# Side-chain changes in a minibinder against DNA-deoxyinosine glycosylase

Our target was a bacterial DNA-deoxyinosine glycosylase, a DNA repair enzyme. The site comprised a loop rich in proline and leucine, the neighboring strands and part of a helix.

Here is the target sequence: MPKPPPTLSPEPSALSLGLPPILGPAPRVLLLGSMPGAESLRQQRYYAHPRNAFWPILCDWLGVPTSMPYAERCAALTAAGVAVWDVLASCHRPGSLDAAIRRSDAVANDLEGLLHRHVTLRQVACNGQTAAQLYERQRPQWPHAPRAATLPSTSPAHAAMSLQDKRRHWHEWLDGACPRPSVTPARQSS

And here is the starting design, a 65-residue minibinder: SRRQKELWEELQALHKKFVPLLVKKGSMTPEEKGIFKQMQDALLSKGVEALEDAIRRVEAWLASQ

Folding the sequences together gives this model.
Amino acid sequence: MPKPPPTLSPEPSALSLGLPPILGPAPRVLLLGSMPGAESLRQQRYYAHPRNAFWPILCDWLGVPTSMPYAERCAALTAAGVAVWDVLASCHRPGSLDAAIRRSDAVANDLEGLLHRHVTLRQVACNGQTAAQLYERQRPQWPHAPRAATLPSTSPAHAAMSLQDKRRHWHEWLDGACPRPSVTPARQSS
Amino acid sequence: SRRQKELWEELQALHKKFVPLLVKKGSMTPEEKGIFKQMQDALLSKGVEALEDAIRRVEAWLASQ
């Protein structure tokens, strides 16, 4: 008896191609995801899913409203010395979640080239465990590549930690790695 | 420089046209992989010649679609 055919729906396109980095002339820290989620790829904007905590957390740290147009939010990041990219340049991912990434045909971004060209980049943090695992797989191949901190994932799929707790972890790391001038004038005179 | 910024922005706009076409196809030919890598390398380096070369290459590919 022949096997019945699979009843799977046609799979959506599994191919994902990553975004160009958010990158200014003098970056101090690099924030890495694994690969942009489906909404980010659709909009061609980092962390575009409305429930992703990235922009609420980063805009609060920067002292700017999250309602700011995307281009202005990116400019505020780069002015503060923050660069944003992902570990993967391309991969097949038959869903939008990190767990669906096919590691066997994933192609990494040239993170060594980024770090080499931008000697001011001294600190790296990964947005979530998958990005951290992918980065650590690449890192031993690079002389003097920094170890990355792992920050709690801003993805709405990471529901185990509250926004307030995620913000605290992210702000603590950012304050240490990328201190910025206060936008409130009273404390600049010390 | 201003020219460097203008080319960088132009290449980003072309990237936004290029990528969805390949995602819709679900695969890349060797030529398309080469174009994608060249665009990424140019955006990273911000070199004027690299940006110009990537722009010409992706524009030629887009015109052939």

Every structure here was modeled, so take each effect on binding as a prediction, not a measurement. Each mutant was built on the best design so far, the parent sequence, and its changes were kept only if it improved on that parent.

1. The mutant with S27H, F36V and K46V had a looser predicted grip on the target than before. In the parent, F36 lay against target L17 and A89, while S27 and K46 only grazed the site. Shrinking the aromatic side chain may have cost packing, but the mutant could not be placed reliably, and no single change could be blamed.

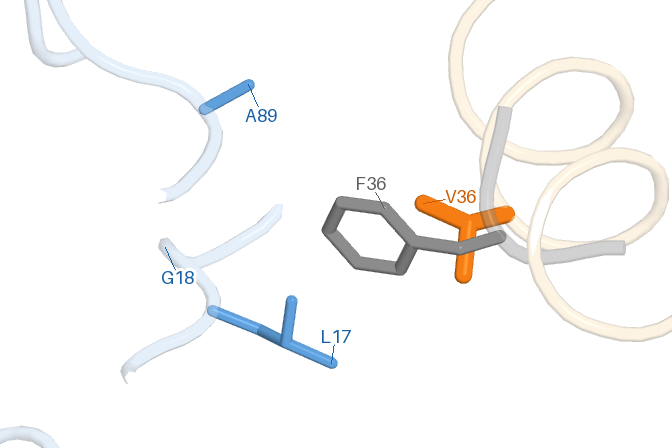
F36V is shown beside target L17, G18 and A89, with the old side chain gray, the new one orange and the target residues blue. Here and below, any dashes link polar atoms that lie close in one sampled model; the text follows the consensus of the predictions, so the two can differ.

2. Binding after Q40Y was predicted to be weaker. The glutamine, on the binder's second helix, had hydrogen-bonded to target N109. The mutant's placement was uncertain, so we could only suspect that tyrosine fitted this space poorly.

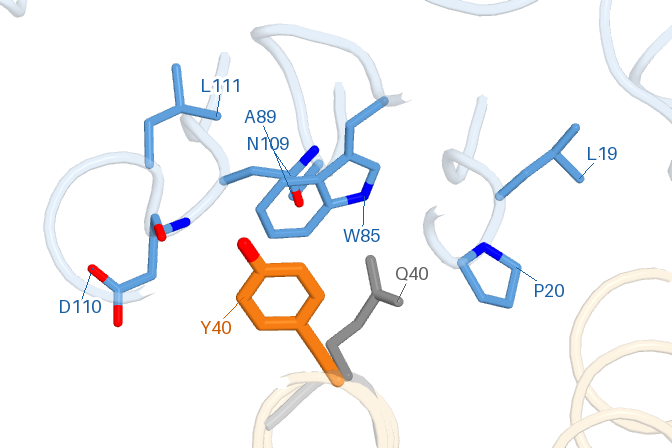
Q40Y is laid onto the parent's pose, near target P20, W85 and N109.

3. The models suggested that L44I would greatly improve binding, and this mutant became the parent sequence. Leucine, on the second helix, had touched target W85, L114 and R117. Isoleucine kept the first two, traded R117 for G113 and added a backbone hydrogen bond to target H118, while binder K46 settled against target L23. Branching nearer the backbone perhaps seated this hydrophobic side chain more snugly.

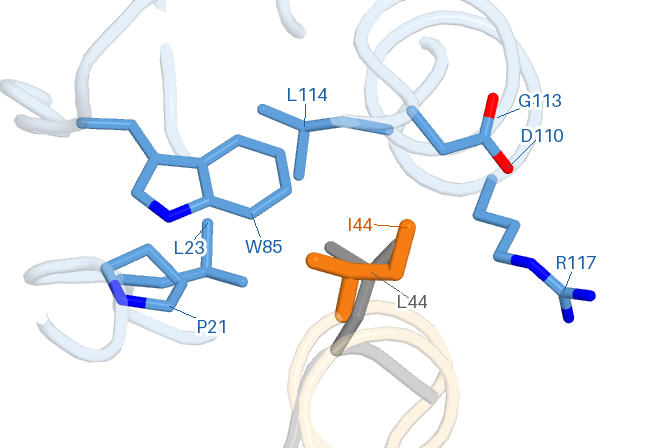
L44I is shown among target W85, G113, L114 and R117.

4. Relative to the parent sequence, L22R, V23R and I44L made the modeled interaction far weaker, with no dependable placement. Binder L22 and V23 had both rested on target L17, a poor partner for charged arginines. Undoing the isoleucine probably added to the damage.

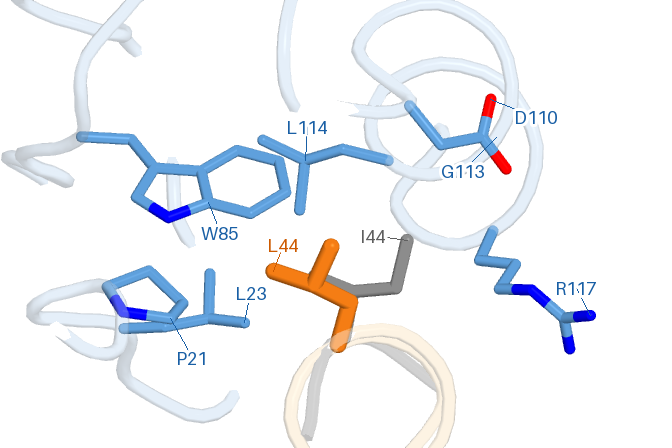
I44L is overlaid on the parent's pose, among target W85, L114 and R117.

5. The H15Y mutant's predicted grip was about as tight as before. Both rings reached from the first helix to target P20, and tyrosine added a hydrogen bond to the backbone of target G18. That bond brought no evident gain, so histidine stayed.

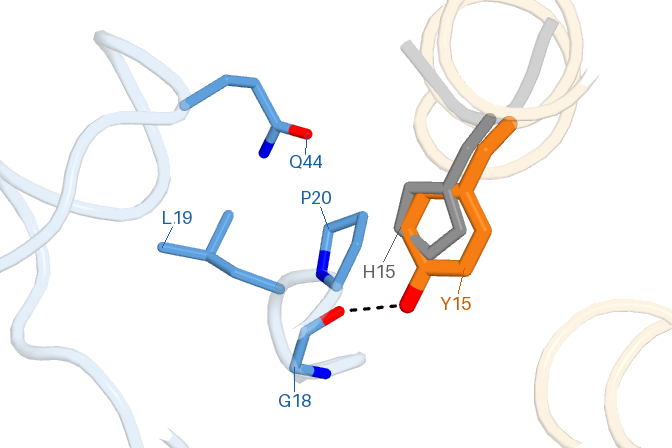
H15Y is shown with target G18, L19, P20 and Q44.

6. Computed binding after K16R, V23T and K46A was about the same. Arginine leaned on target Q44, which lysine had only brushed, and threonine preserved the contact with target L17. Alanine gave up packing and a hydrogen bond at target L23. These effects were either small or offsetting.

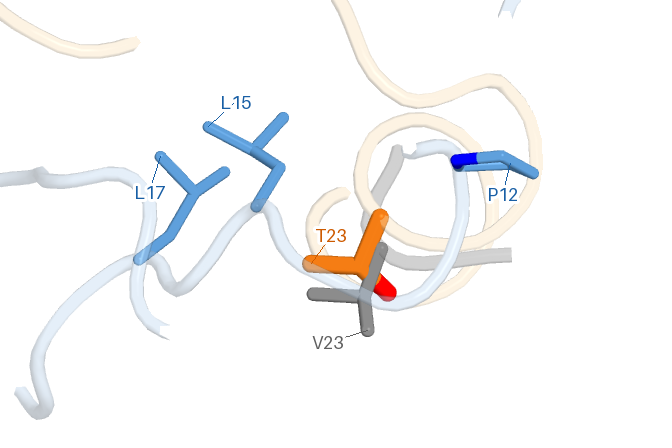
V23T is shown beside target P12, L15 and L17.

7. G26T would probably compromise binding, according to the models. This binder loop position kept its backbone hydrogen bond to target H92, but binder V23 lost contact with target L17. Glycine may have allowed a loop shape that threonine strained.

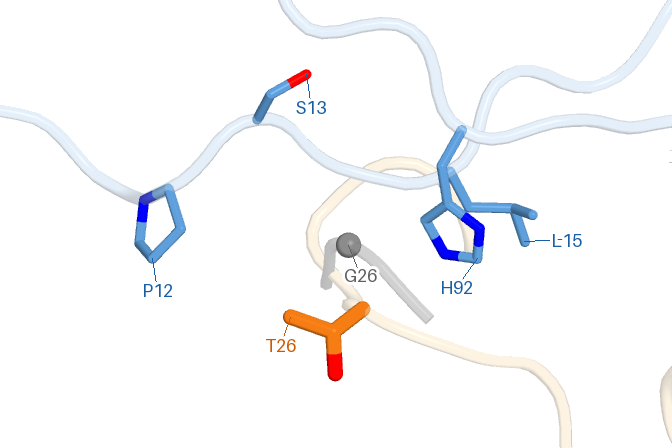
G26T is shown near target P12, S13, L15 and H92.

8. Compared with the parent sequence, I44T made the predicted interaction much weaker. Threonine still met target W85 and L114, kept the backbone bond to H118 and exchanged G113 for P21. It branches like isoleucine but is smaller and polar, which suggested that this patch needed hydrophobic bulk as well as shape.

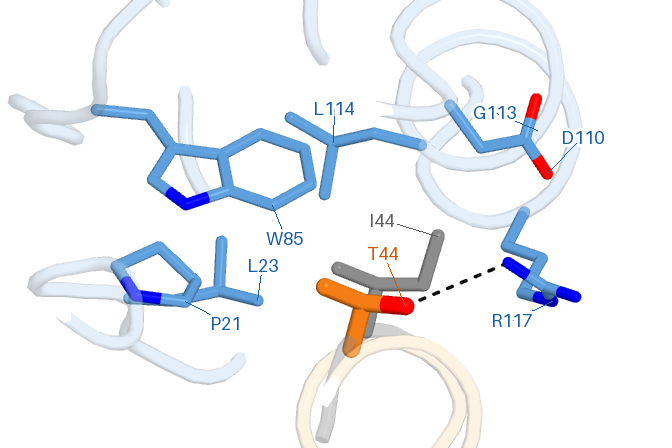
I44T is shown among target P21, W85, G113 and L114.

9. The mutant with L22M, F36M and Q40L had a far looser modeled grip. Both methionines still reached target L17, but position 36 lost target A89. Leucine pressed on target P20 and W85, which glutamine had only skimmed in this parent. Meanwhile, binder I44 lost target L114 and H118, and K46 stopped packing against target L23. Together, the changes may have unseated the end of the second helix.

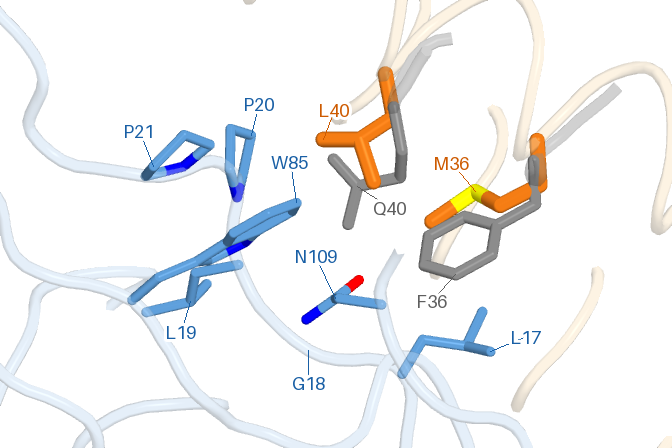
Q40L and F36M are shown with target L17, P20, W85 and N109.

10. Binding after V19N, D41M and K46H was expected to be much weaker. Asparagine stayed against target L17 and hydrogen-bonded to the G18 backbone, methionine removed a negative charge near target D110, and binder Q40 bonded to target N109. Histidine, however, lost the lysine's hold on target L23. A polar amide against L17 may have been costly, although the changes were not separated.

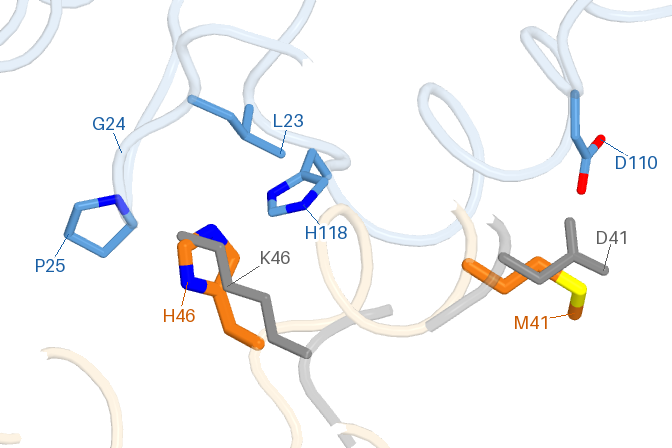
K46H and D41M are shown with target L23, G24, D110 and H118.

11. By prediction, K46G would leave binding essentially untouched. Lysine had lain against target L23 and hydrogen-bonded to its backbone, whereas glycine made no lasting contact. Those contacts apparently contributed little, though the parent kept its lysine.

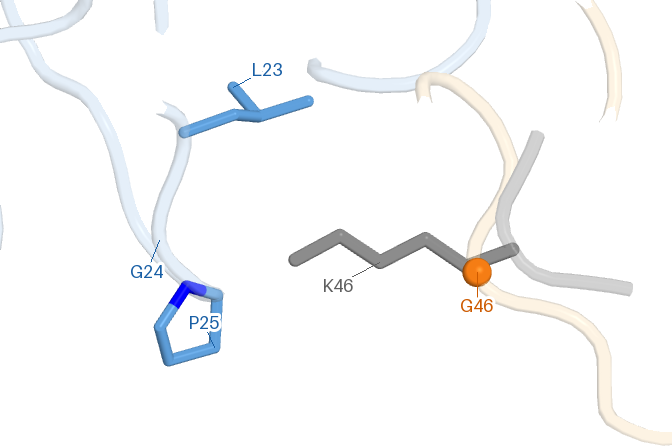
K46G is shown beside target L23, G24 and P25.

12. Relative to the parent sequence, S45Y weakened the computed interaction. Serine had touched target R117, and tyrosine reached H118 as well. But binder I44 lost target L114, V23 lost target L17, and D41 drew away from target D110. The large ring may have nudged the binder off more valuable contacts.

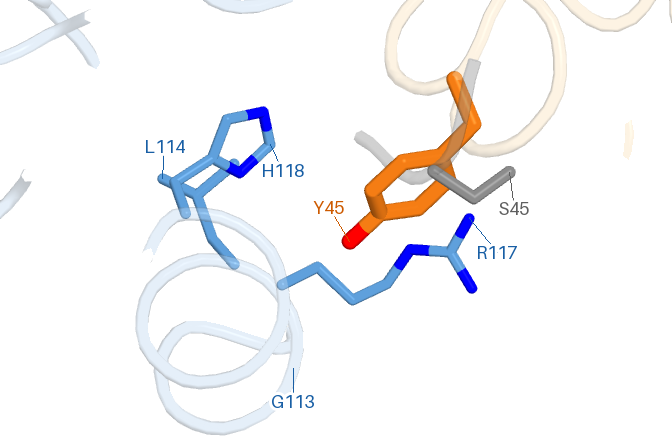
S45Y is shown against target G113, L114, R117 and H118.

13. The L43F mutant's predicted grip was tighter, and it became the parent sequence. Leucine had reached from the second helix to target P20 alone, while phenylalanine covered P20 and P21. Binder W8 also met target P20, although V23 slipped from target L17. Aromatic faces stack well on proline rings, a likely reason for the gain.

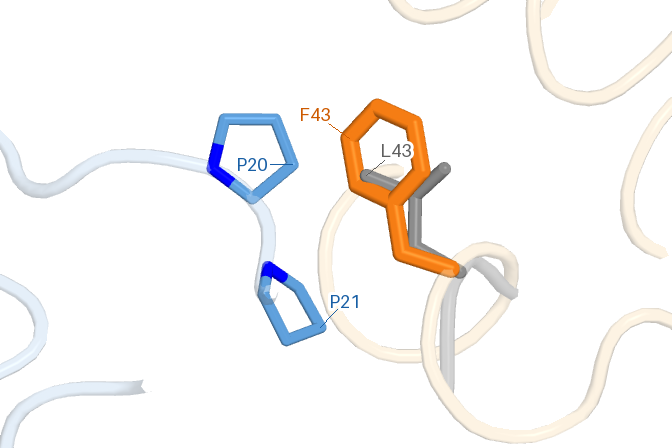
L43F is shown against target P20 and P21.

14. Modeled binding after K16A was about the same. Lysine, on the first helix, had rested on target Q44, which alanine scarcely reached. That contact seemed dispensable, but removing it gained nothing.

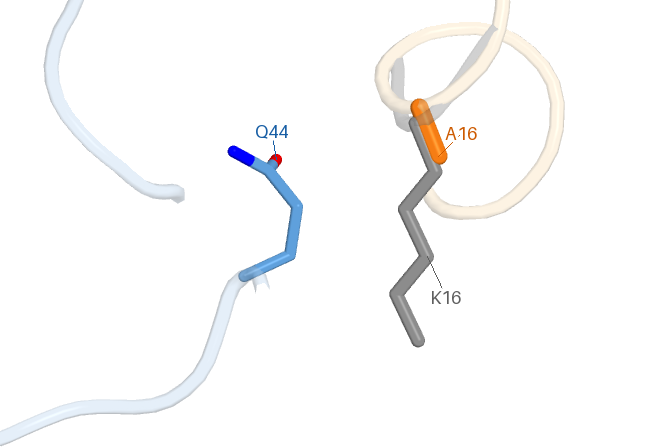
K16A is shown beside target Q44.

15. Q12V, V19T and F43Y together were predicted to improve binding, and all three were kept. Valine closed on target P20, which glutamine had hardly touched, threonine held target L17, and tyrosine still covered both prolines. Binder W8 moved from target P20 to P21 and L23, H15 gained target L19, and S45 lost its packing against target R117. Fuller coverage of the proline loop was a plausible explanation, with no one change able to claim the credit.

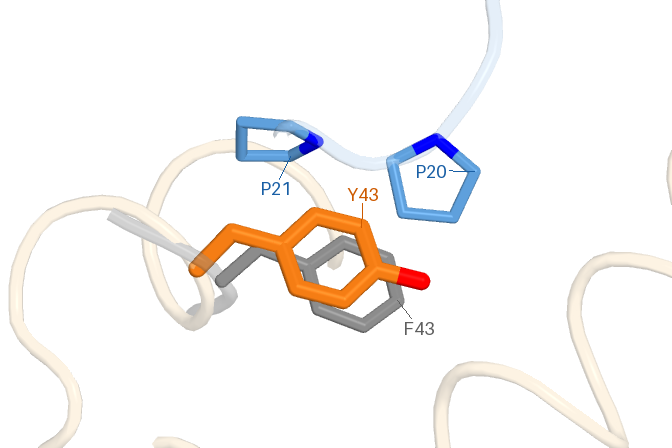
F43Y is shown against target P20 and P21.

That last mutant was the best overall. It carried Q12V, V19T, L43Y and L44I relative to the start, and was predicted to bind far better, with a confidently modeled interface.

Here is its sequence: SRRQKELWEELVALHKKFTPLLVKKGSMTPEEKGIFKQMQDAYISKGVEALEDAIRRVEAWLASQ

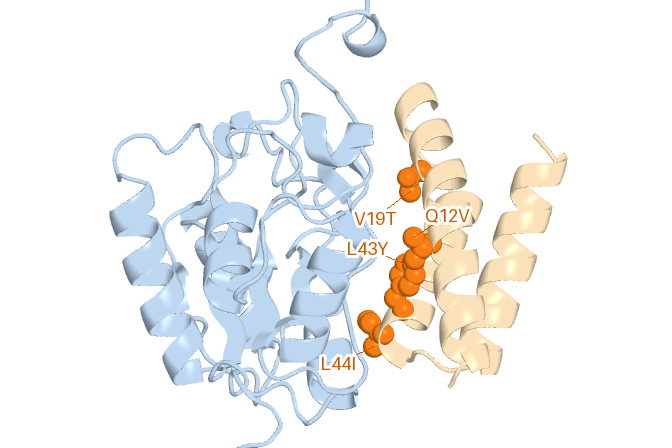
The final complex is shown with the target pale blue, the binder pale orange and the side chains that differ from the start as orange spheres.

So what did this target want from a binder? Above all, the predictions favored isoleucine at binder position 44, hydrophobic and branched near the backbone, against target W85 and L114. Next came an aromatic ring at 43 over target P20 and P21, with binder W8, V12 and H15 around the same loop. Target L17 was surrounded by the binder's largely nonpolar L22, V23, M28 and F36, plus valine or threonine at 19.

The predictions also favored keeping binder G26, Q40 and a small residue at 45, while the lysines at 16 and 46 mattered little. They argued against leucine or threonine at 44, tyrosine at 40 or 45 and, less certainly, charged or strongly polar groups beside target L17. An extra contact alone did not assure better predicted binding.